The target is a bacterial ABM domain-containing protein.

Target sequence: MSCSVTSVFTFKIESTFDEWAAIFDSAEADKRHSEFDIKPLFRGVSKEDPQKVIVIHQAPEGNVQKFVEANGDWMATHRVDLSTMEESSWTSSATTESCCD

Starting minibinder: SKAALERRKHRIRIRVARKYVKLIEKELKDAKAIQQIYEDMKKEIEEKAGKKKDSVLIKIMMLILFIIEAAKKGDPLKEKYLRQLKELLASQ

In silico complex, binder last:
Amino acid sequence: MSCSVTSVFTFKIESTFDEWAAIFDSAEADKRHSEFDIKPLFRGVSKEDPQKVIVIHQAPEGNVQKFVEANGDWMATHRVDLSTMEESSWTSSATTESCCD
Amino acid sequence: SKAALERRKHRIRIRVARKYVKLIEKELKDAKAIQQIYEDMKKEIEEKAGKKKDSVLIKIMMLILFIIEAAKKGDPLKEKYLRQLKELLASQ
């Protein structure tokens, strides 16, 4: 069992936040994420820009990458603007790690 | 150093990606060809820089997967995604 990594994505969407968020409230989204042990920690929209969203996921190291590869066709239907996407990956100290405990 | 090794792997990933994006551009109307180019790119990157995927590689992979889906549908968005991919690689 590998240590968890927290992945933060920000990007703009070409739909409304409600339309975009509904994709991730579906049973299909739950199934796709759970197959890779991905825990959706947060989904939100910027108070300054209603088209800018944030997604925070926690998963075993490498699993978000595997999810992207396996589900790229599904994600391509979500009307996201990849040119605006920023990604960062975070680990915690041994005393705050959510894995290895 | 560990940082120097990671910078070298990053440069390898970008160099390989640039090569394969040129092939994708030539085959932009053929989704099956793009899928094969994508698989070949992943294999070469894994052989030369290992299986770990940094954040830029993830973005490159997502853009290529979006190009493939658009090409399957005959969607002009494939050209937009290709332009974004070329811009990403130029900034590296």

All structures and binding outcomes described here are predicted by a model rather than measured.

Q: What does valine in place of Lys53, in a loop of the binder, do?

A: The modelled interface improves, and this variant becomes the baseline, the design that further mutations build on. Both side chains rest against the target's Gln65, so that contact doesn't explain the gain. Elsewhere, the binder's Glu69 no longer sits close to the negative charge of the target's Asp73, which may ease repulsion.

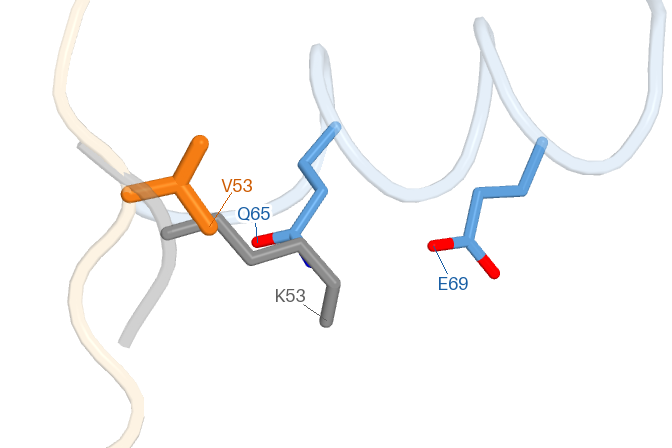
Valine (orange) in place of Lys53 (gray), with the target's Gln65 and Glu69 (blue). These views use one predicted model apiece and draw its polar contacts as dashes; a bond that most other predictions lack is treated as absent in the text.

Q: How about valine in place of Leu63 and leucine in place of Phe66, both in the binder's third helix?

A: The predicted effect is strongly negative. In the baseline, Leu63 touches the target's Leu82, while Phe66 lies against its Met75, Ala76 and Leu82. The model cannot place the variant reliably, perhaps because the smaller side chains leave this hydrophobic patch poorly covered.

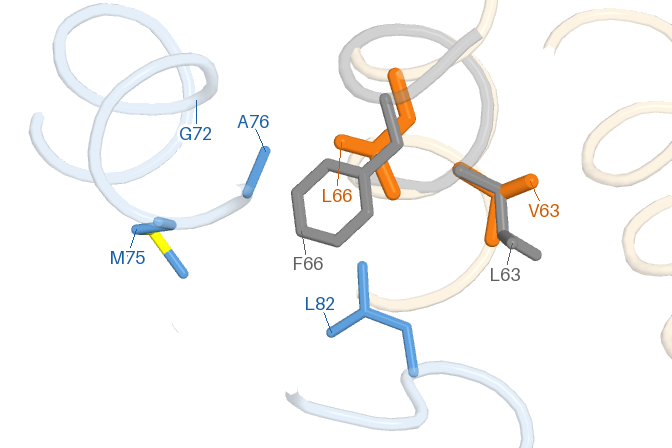
Valine in place of Leu63 and leucine in place of Phe66, with the target's Met75, Ala76 and Leu82.

Q: What follows from leucine in place of Ile58 in the third helix, plus arginine in place of Lys80 in the fourth?

A: The modelled interface improves greatly, and both mutations join the baseline. Ile58 leans on the target's Glu87, whereas leucine reaches its Phe9 and Val68, more natural partners for a hydrophobic side chain. Arginine keeps lysine's salt bridge to the target's Glu14 and also pairs with its Asp81. The binder's Lys59 gains a hydrogen bond to the target backbone at Ser83. This round cannot divide the credit between the mutations.

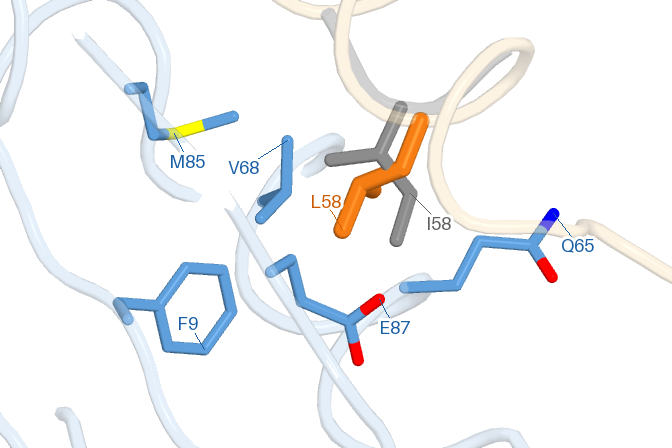
Leucine in place of Ile58, with the target's Phe9, Val68 and Glu87.

Q: What happens with glutamate in place of Gln84, in the fourth helix?

A: The predicted effect is about neutral, so the baseline keeps glutamine. Either residue touches the target's Ser83. Glutamate also brings a negative charge near the target's Asp81, apparently at little cost.

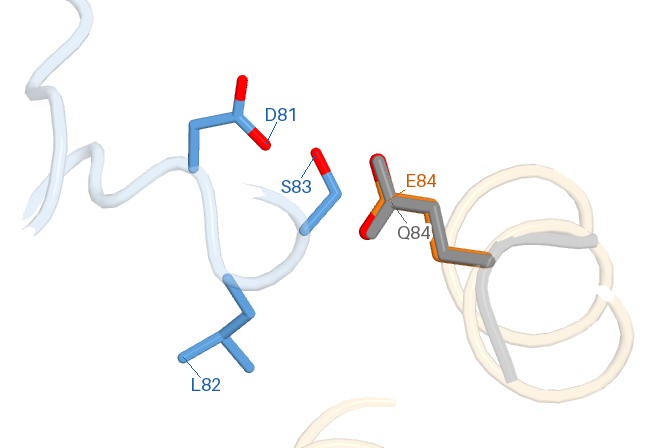
Glutamate in place of Gln84, with the target's Asp81 and Ser83.

Q: How does the binder fare with methionine in place of Lys59, in the third helix?

A: By the model, it is far less likely to bind. Lysine lies along the target's Ser83 and Met85 and hydrogen bonds to their backbone. Methionine retains only the packing against Met85, and the binder's Met62 loses touch with the target's Met75. The missing amino group probably matters, since methionine's side chain cannot donate hydrogen bonds.

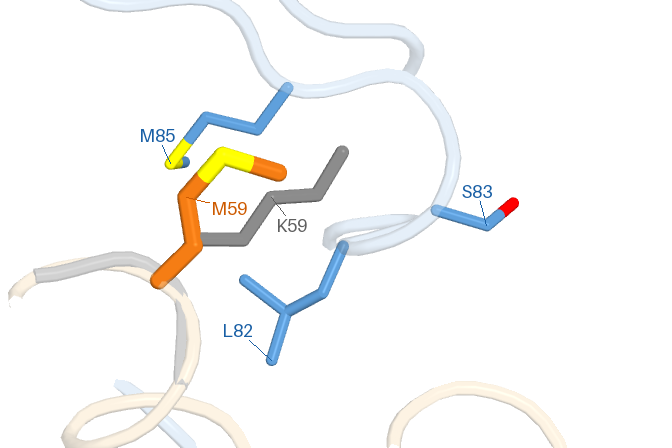
Methionine in place of Lys59, with the target's Ser83 and Met85.

Q: And valine in place of Lys59, together with tyrosine in place of Lys42 in the second helix?

A: The modelled interface deteriorates sharply, and no dependable binding arrangement emerges. Uncharged tyrosine cannot reproduce Lys42's salt bridge to the target's Glu69, and valine's side chain cannot bond to the target backbone. Either loss, or both, could be responsible.

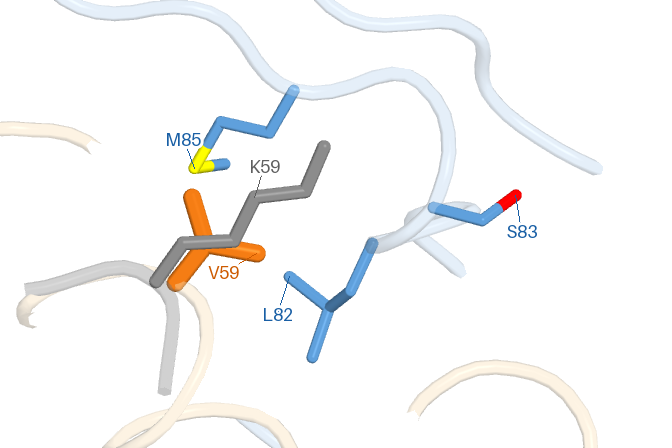
Valine in place of Lys59, with the target's Leu82, Ser83 and Met85.

Q: What is the effect of aspartate in place of Phe66?

A: The predicted effect is strongly negative. The baseline's aromatic ring nestles among the target's Met75, Ala76, Val80 and Leu82, while the variant's position on the target is uncertain. A short, charged side chain is costly to bury among nonpolar groups, which is the likely reason.

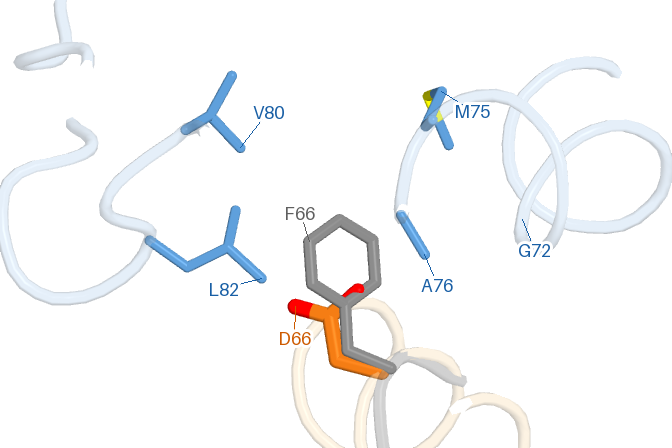
Aspartate in place of Phe66, overlaid on the baseline's pose, with the target's Met75, Ala76, Val80 and Leu82.

Q: What comes of isoleucine in place of Val53 and proline in place of Leu58?

A: The design is much less likely to bind, by the model, which finds no convincing fit. In the baseline, Val53 meets the target's Gln65, and Leu58 its Phe9 and Val68. Isoleucine resembles valine, whereas proline tends to disrupt helices, so proline is the likelier cause, although neither is tested alone.

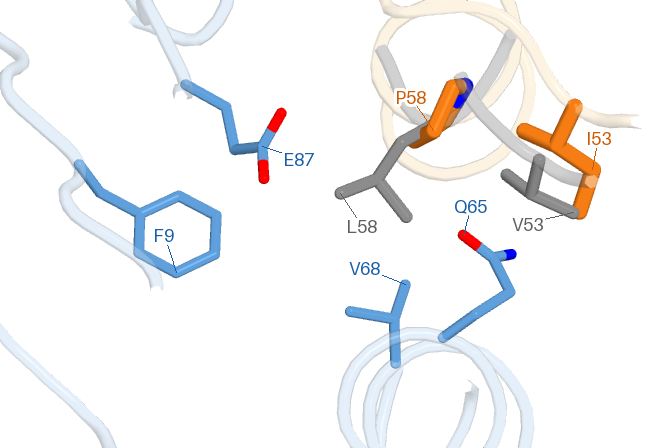
Isoleucine in place of Val53 and proline in place of Leu58, with the target's Phe9, Gln65 and Val68.

Q: What about glycine in place of Arg80?

A: The modelled interface deteriorates. Arginine forms salt bridges with the target's Glu14 and Asp81, while glycine makes no lasting contact. Leaving those acidic residues without their positive partner plausibly accounts for the decline.

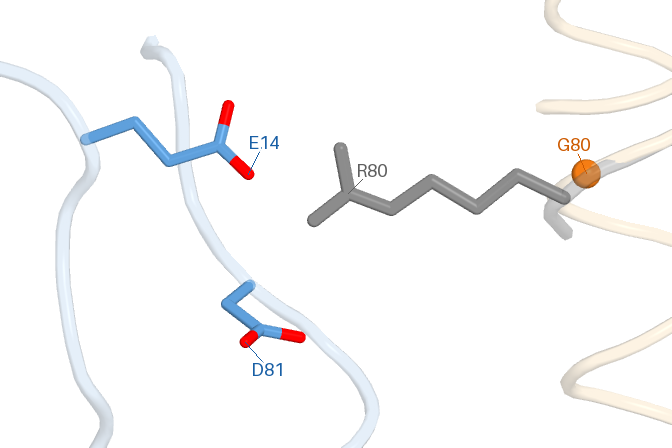
Glycine in place of Arg80, with the target's Glu14 and Asp81.

Q: Where does a round with serine in place of Phe66 and glutamate in place of Arg80 lead?

A: The predicted effect is large and negative. Of the target patch that phenylalanine covers, serine only grazes Leu82. Glutamate finds no stable partner, as might be expected near the target's acidic Glu14 and Asp81. The binder's Lys59 gains a salt bridge to the target's Glu86 but lets go of its Ser83. Both mutations probably contribute.

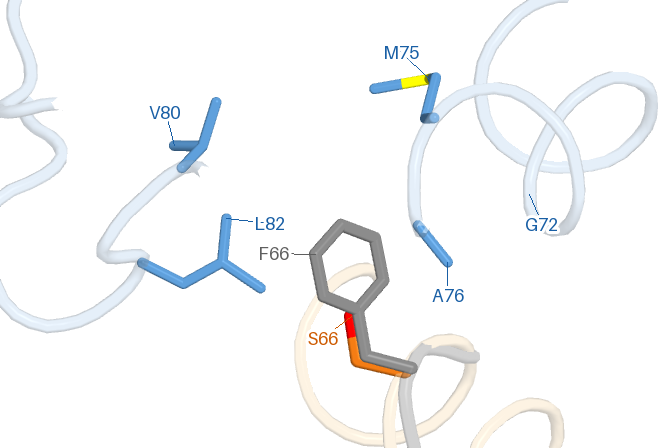
Serine in place of Phe66, with the target's Met75, Ala76, Val80 and Leu82.

Q: How does proline in place of Arg80 compare with the baseline?

A: By the model, this variant is far less likely to bind. As with glycine, the salt bridges to the target's Glu14 and Asp81 vanish. Proline may also distort the fourth helix, which would explain the larger penalty despite new hydrogen bonds from the binder's Tyr38 and Gln84.

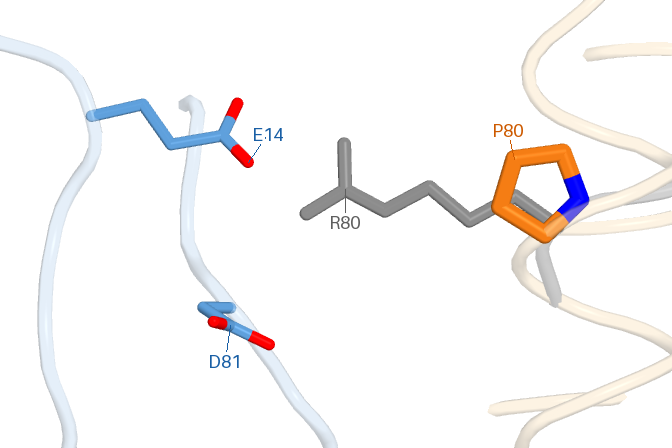
Proline in place of Arg80, with the target's Glu14 and Asp81.

Q: What does histidine in place of Glu69, in the binder's third helix, do?

A: The predicted effect is positive, and histidine enters the baseline. Like glutamate, it sits against the target's Asp73 and Ala76, but it also hydrogen bonds to Asp73. The binder's Lys72 now forms a salt bridge with that same aspartate. Trading a negative charge for a hydrogen bond donor seems to suit this acidic spot.

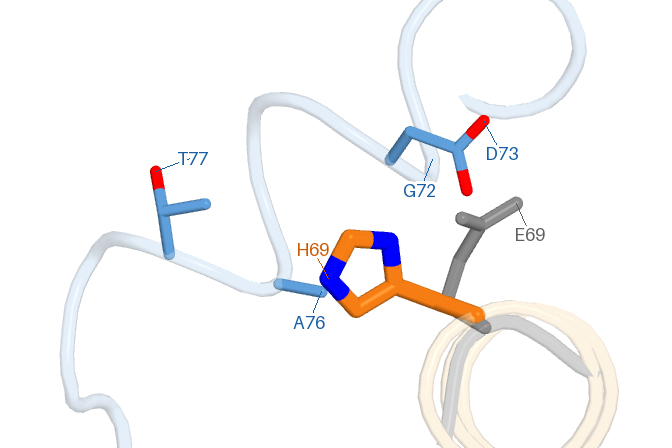
Histidine in place of the binder's Glu69, with the target's Asp73 and Ala76.

Q: What happens with valine in place of both Leu58 and Leu65, along the third helix?

A: The modelled interface deteriorates badly. Position 58 keeps its contact with the target's Glu87 but loses Phe9 and Val68, and position 65 shifts from the target's Val68 to its Glu69. The binder's Val53 and Lys59 also lose contacts. Valine is a carbon shorter than leucine and may simply lack the reach.

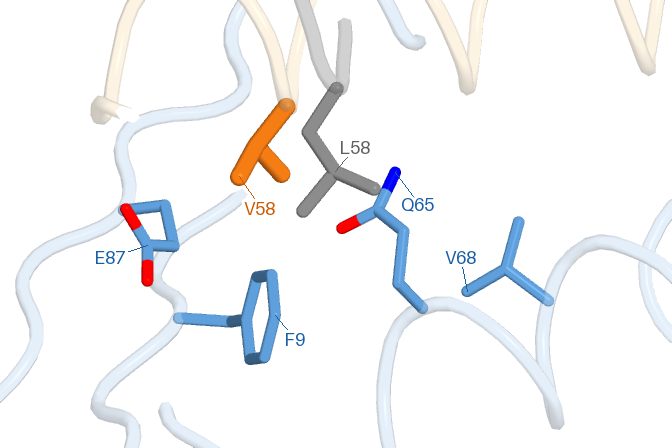
Valine in place of Leu58, with the target's Phe9, Val68 and Glu87.

Q: And tyrosine in place of Ser55 with threonine in place of Met62, in the same helix?

A: The predicted effect is strongly negative. Serine touches only the target's Glu87, while tyrosine also covers its Met85 and Glu86 and bonds to the Met85 backbone. Threonine, however, keeps just Val68 and Leu82 among methionine's target partners, giving up Met75 and Met85. The binder's Leu58 also slips off the target's Phe9. Lost hydrophobic packing may outweigh the additions, though tyrosine could share the blame.

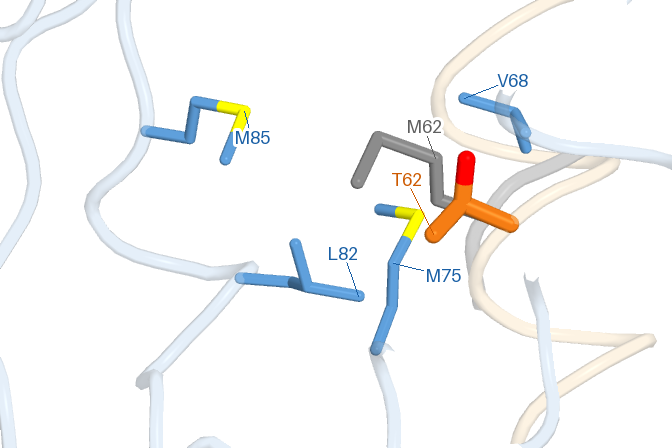
Threonine in place of Met62, with the target's Val68, Met75, Leu82 and Met85.

Q: How do tyrosine in place of His69 and lysine in place of Arg80 play out?

A: The design becomes much less likely to bind, by the model. Tyrosine touches the target's Asp73, Ala76 and Thr77 but lacks histidine's hydrogen bond, and the salt bridge from the binder's Lys72 disappears. Lys80 pairs with the target's Glu14, just as arginine does in the current baseline. That points toward the losses at Asp73, without clearing lysine.

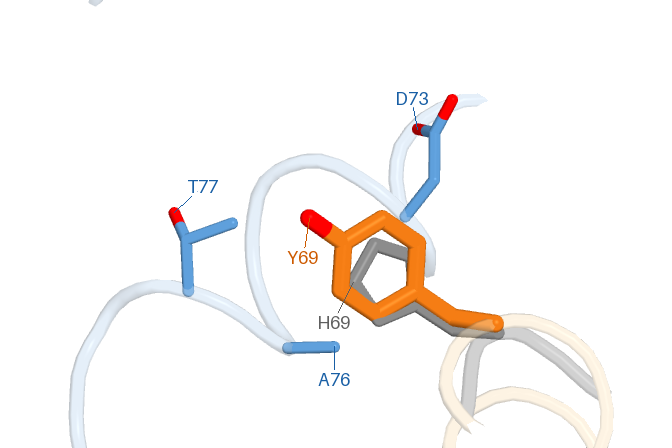
Tyrosine in place of His69, with the target's Asp73, Ala76 and Thr77.

Q: What results from aspartate in place of Lys59?

A: The modelled interface deteriorates severely, leaving no trustworthy placement of the binder. Like methionine and valine, aspartate lacks a side-chain donor for the target backbone at Ser83 and Met85, which supports the idea that lysine's hydrogen bonds matter.

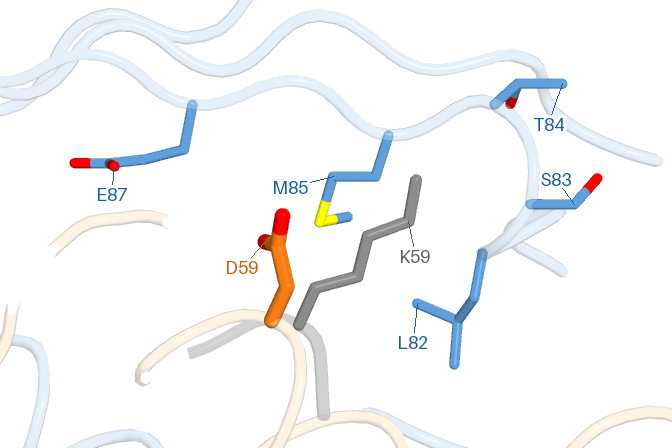
Aspartate in place of Lys59, with the target's Ser83, Met85 and Glu87.

Q: What about lysine in place of Met61 and isoleucine in place of His69, both in the third helix?

A: The predicted effect is negative. Lysine exchanges methionine's packing against the target's Gln65 and Glu69 for a salt bridge to that glutamate. Isoleucine still touches the target's Asp73 and Ala76, but the hydrogen bond is gone, along with the salt bridge from the binder's Lys72. This echoes tyrosine at position 69, although here too another mutation clouds the cause.

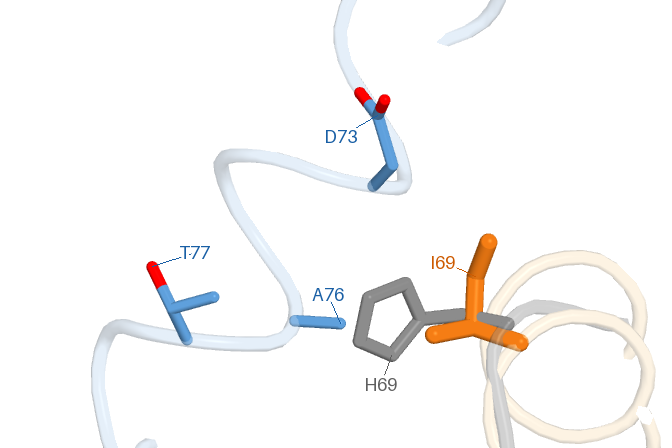
Isoleucine in place of His69, with the target's Asp73 and Ala76.

Q: How does the design respond to arginine in place of Lys72, in the third helix?

A: The modelled interface is essentially unchanged, and lysine stays. Both form a salt bridge with the target's Asp73, suggesting that either positive side chain will serve.

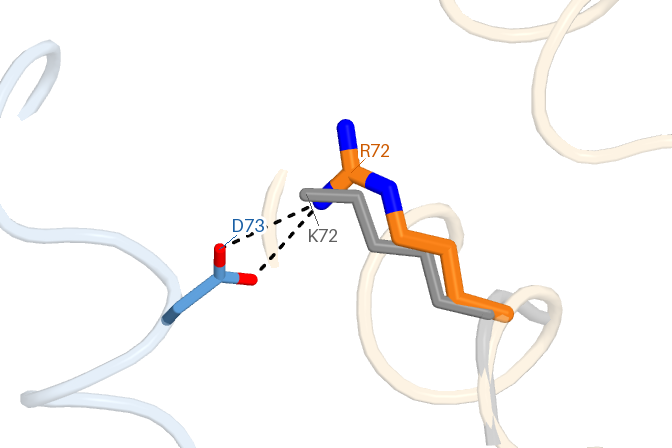
Arginine in place of Lys72, with the target's Asp73.

Q: What does serine in place of His69 do?

A: By the model, the design is about as likely to bind, so the baseline keeps histidine. Serine loses contact with the target's Ala76 yet preserves the hydrogen bond to its Asp73. That bond appears to count for more than side-chain size.

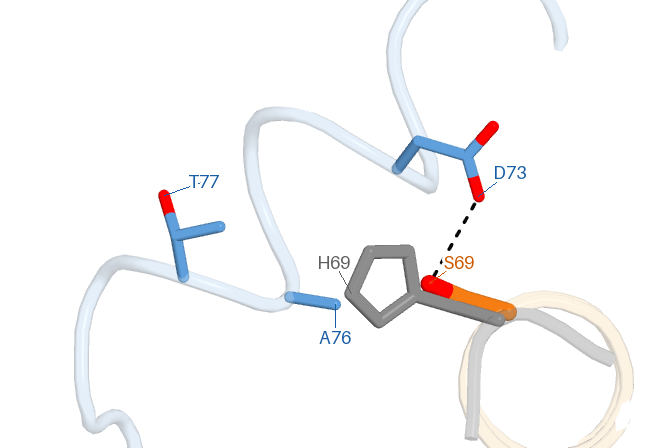
Serine in place of His69, with the target's Asp73 and Ala76.

The best design overall carries valine in place of Lys53, leucine in place of Ile58, histidine in place of Glu69 and arginine in place of Lys80. By the model, it is far more likely to bind than the starting design, and its interface is predicted with confidence.

Final sequence: SKAALERRKHRIRIRVARKYVKLIEKELKDAKAIQQIYEDMKKEIEEKAGKKVDSVLLKIMMLILFIIHAAKKGDPLKERYLRQLKELLASQ

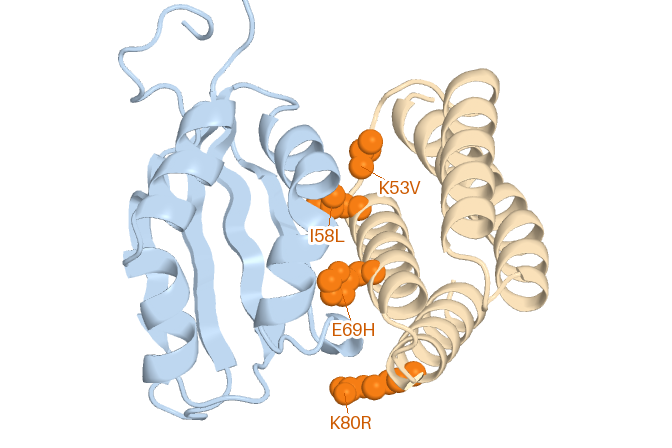
The final complex, with the target in pale blue, the binder in pale orange and the side chains that differ from the start as orange spheres.

So what does this target want from a binder? The predictions favor a third helix with sizeable hydrophobic side chains: Leu58 against the target's Phe9 and Val68, Leu65 against its Val68, and Met62 and Phe66 over the patch around its Met75 and Leu82.

Around that core, they favor hydrogen bond donors and positive charges. The binder's Lys59 bonds to the target backbone at Ser83 and Met85. Histidine or serine at binder position 69, with lysine or arginine at 72, engages the target's Asp73. The binder's Arg80 and Lys42 pair with the target's Glu14 and Glu69, respectively. In the binder's loop, valine is preferred to lysine at 53.

The predictions argue against shrinking the hydrophobic core or making it polar, replacing Lys59, removing the positive charge at 80, giving up the bonds to the target's Asp73, and putting proline in the contacting helices. The evidence is clearest at binder positions 53, 59, 66, 69 and 80, where single mutations shift the outcome, while the case for 42, 58, 62 and 65 rests on paired mutations.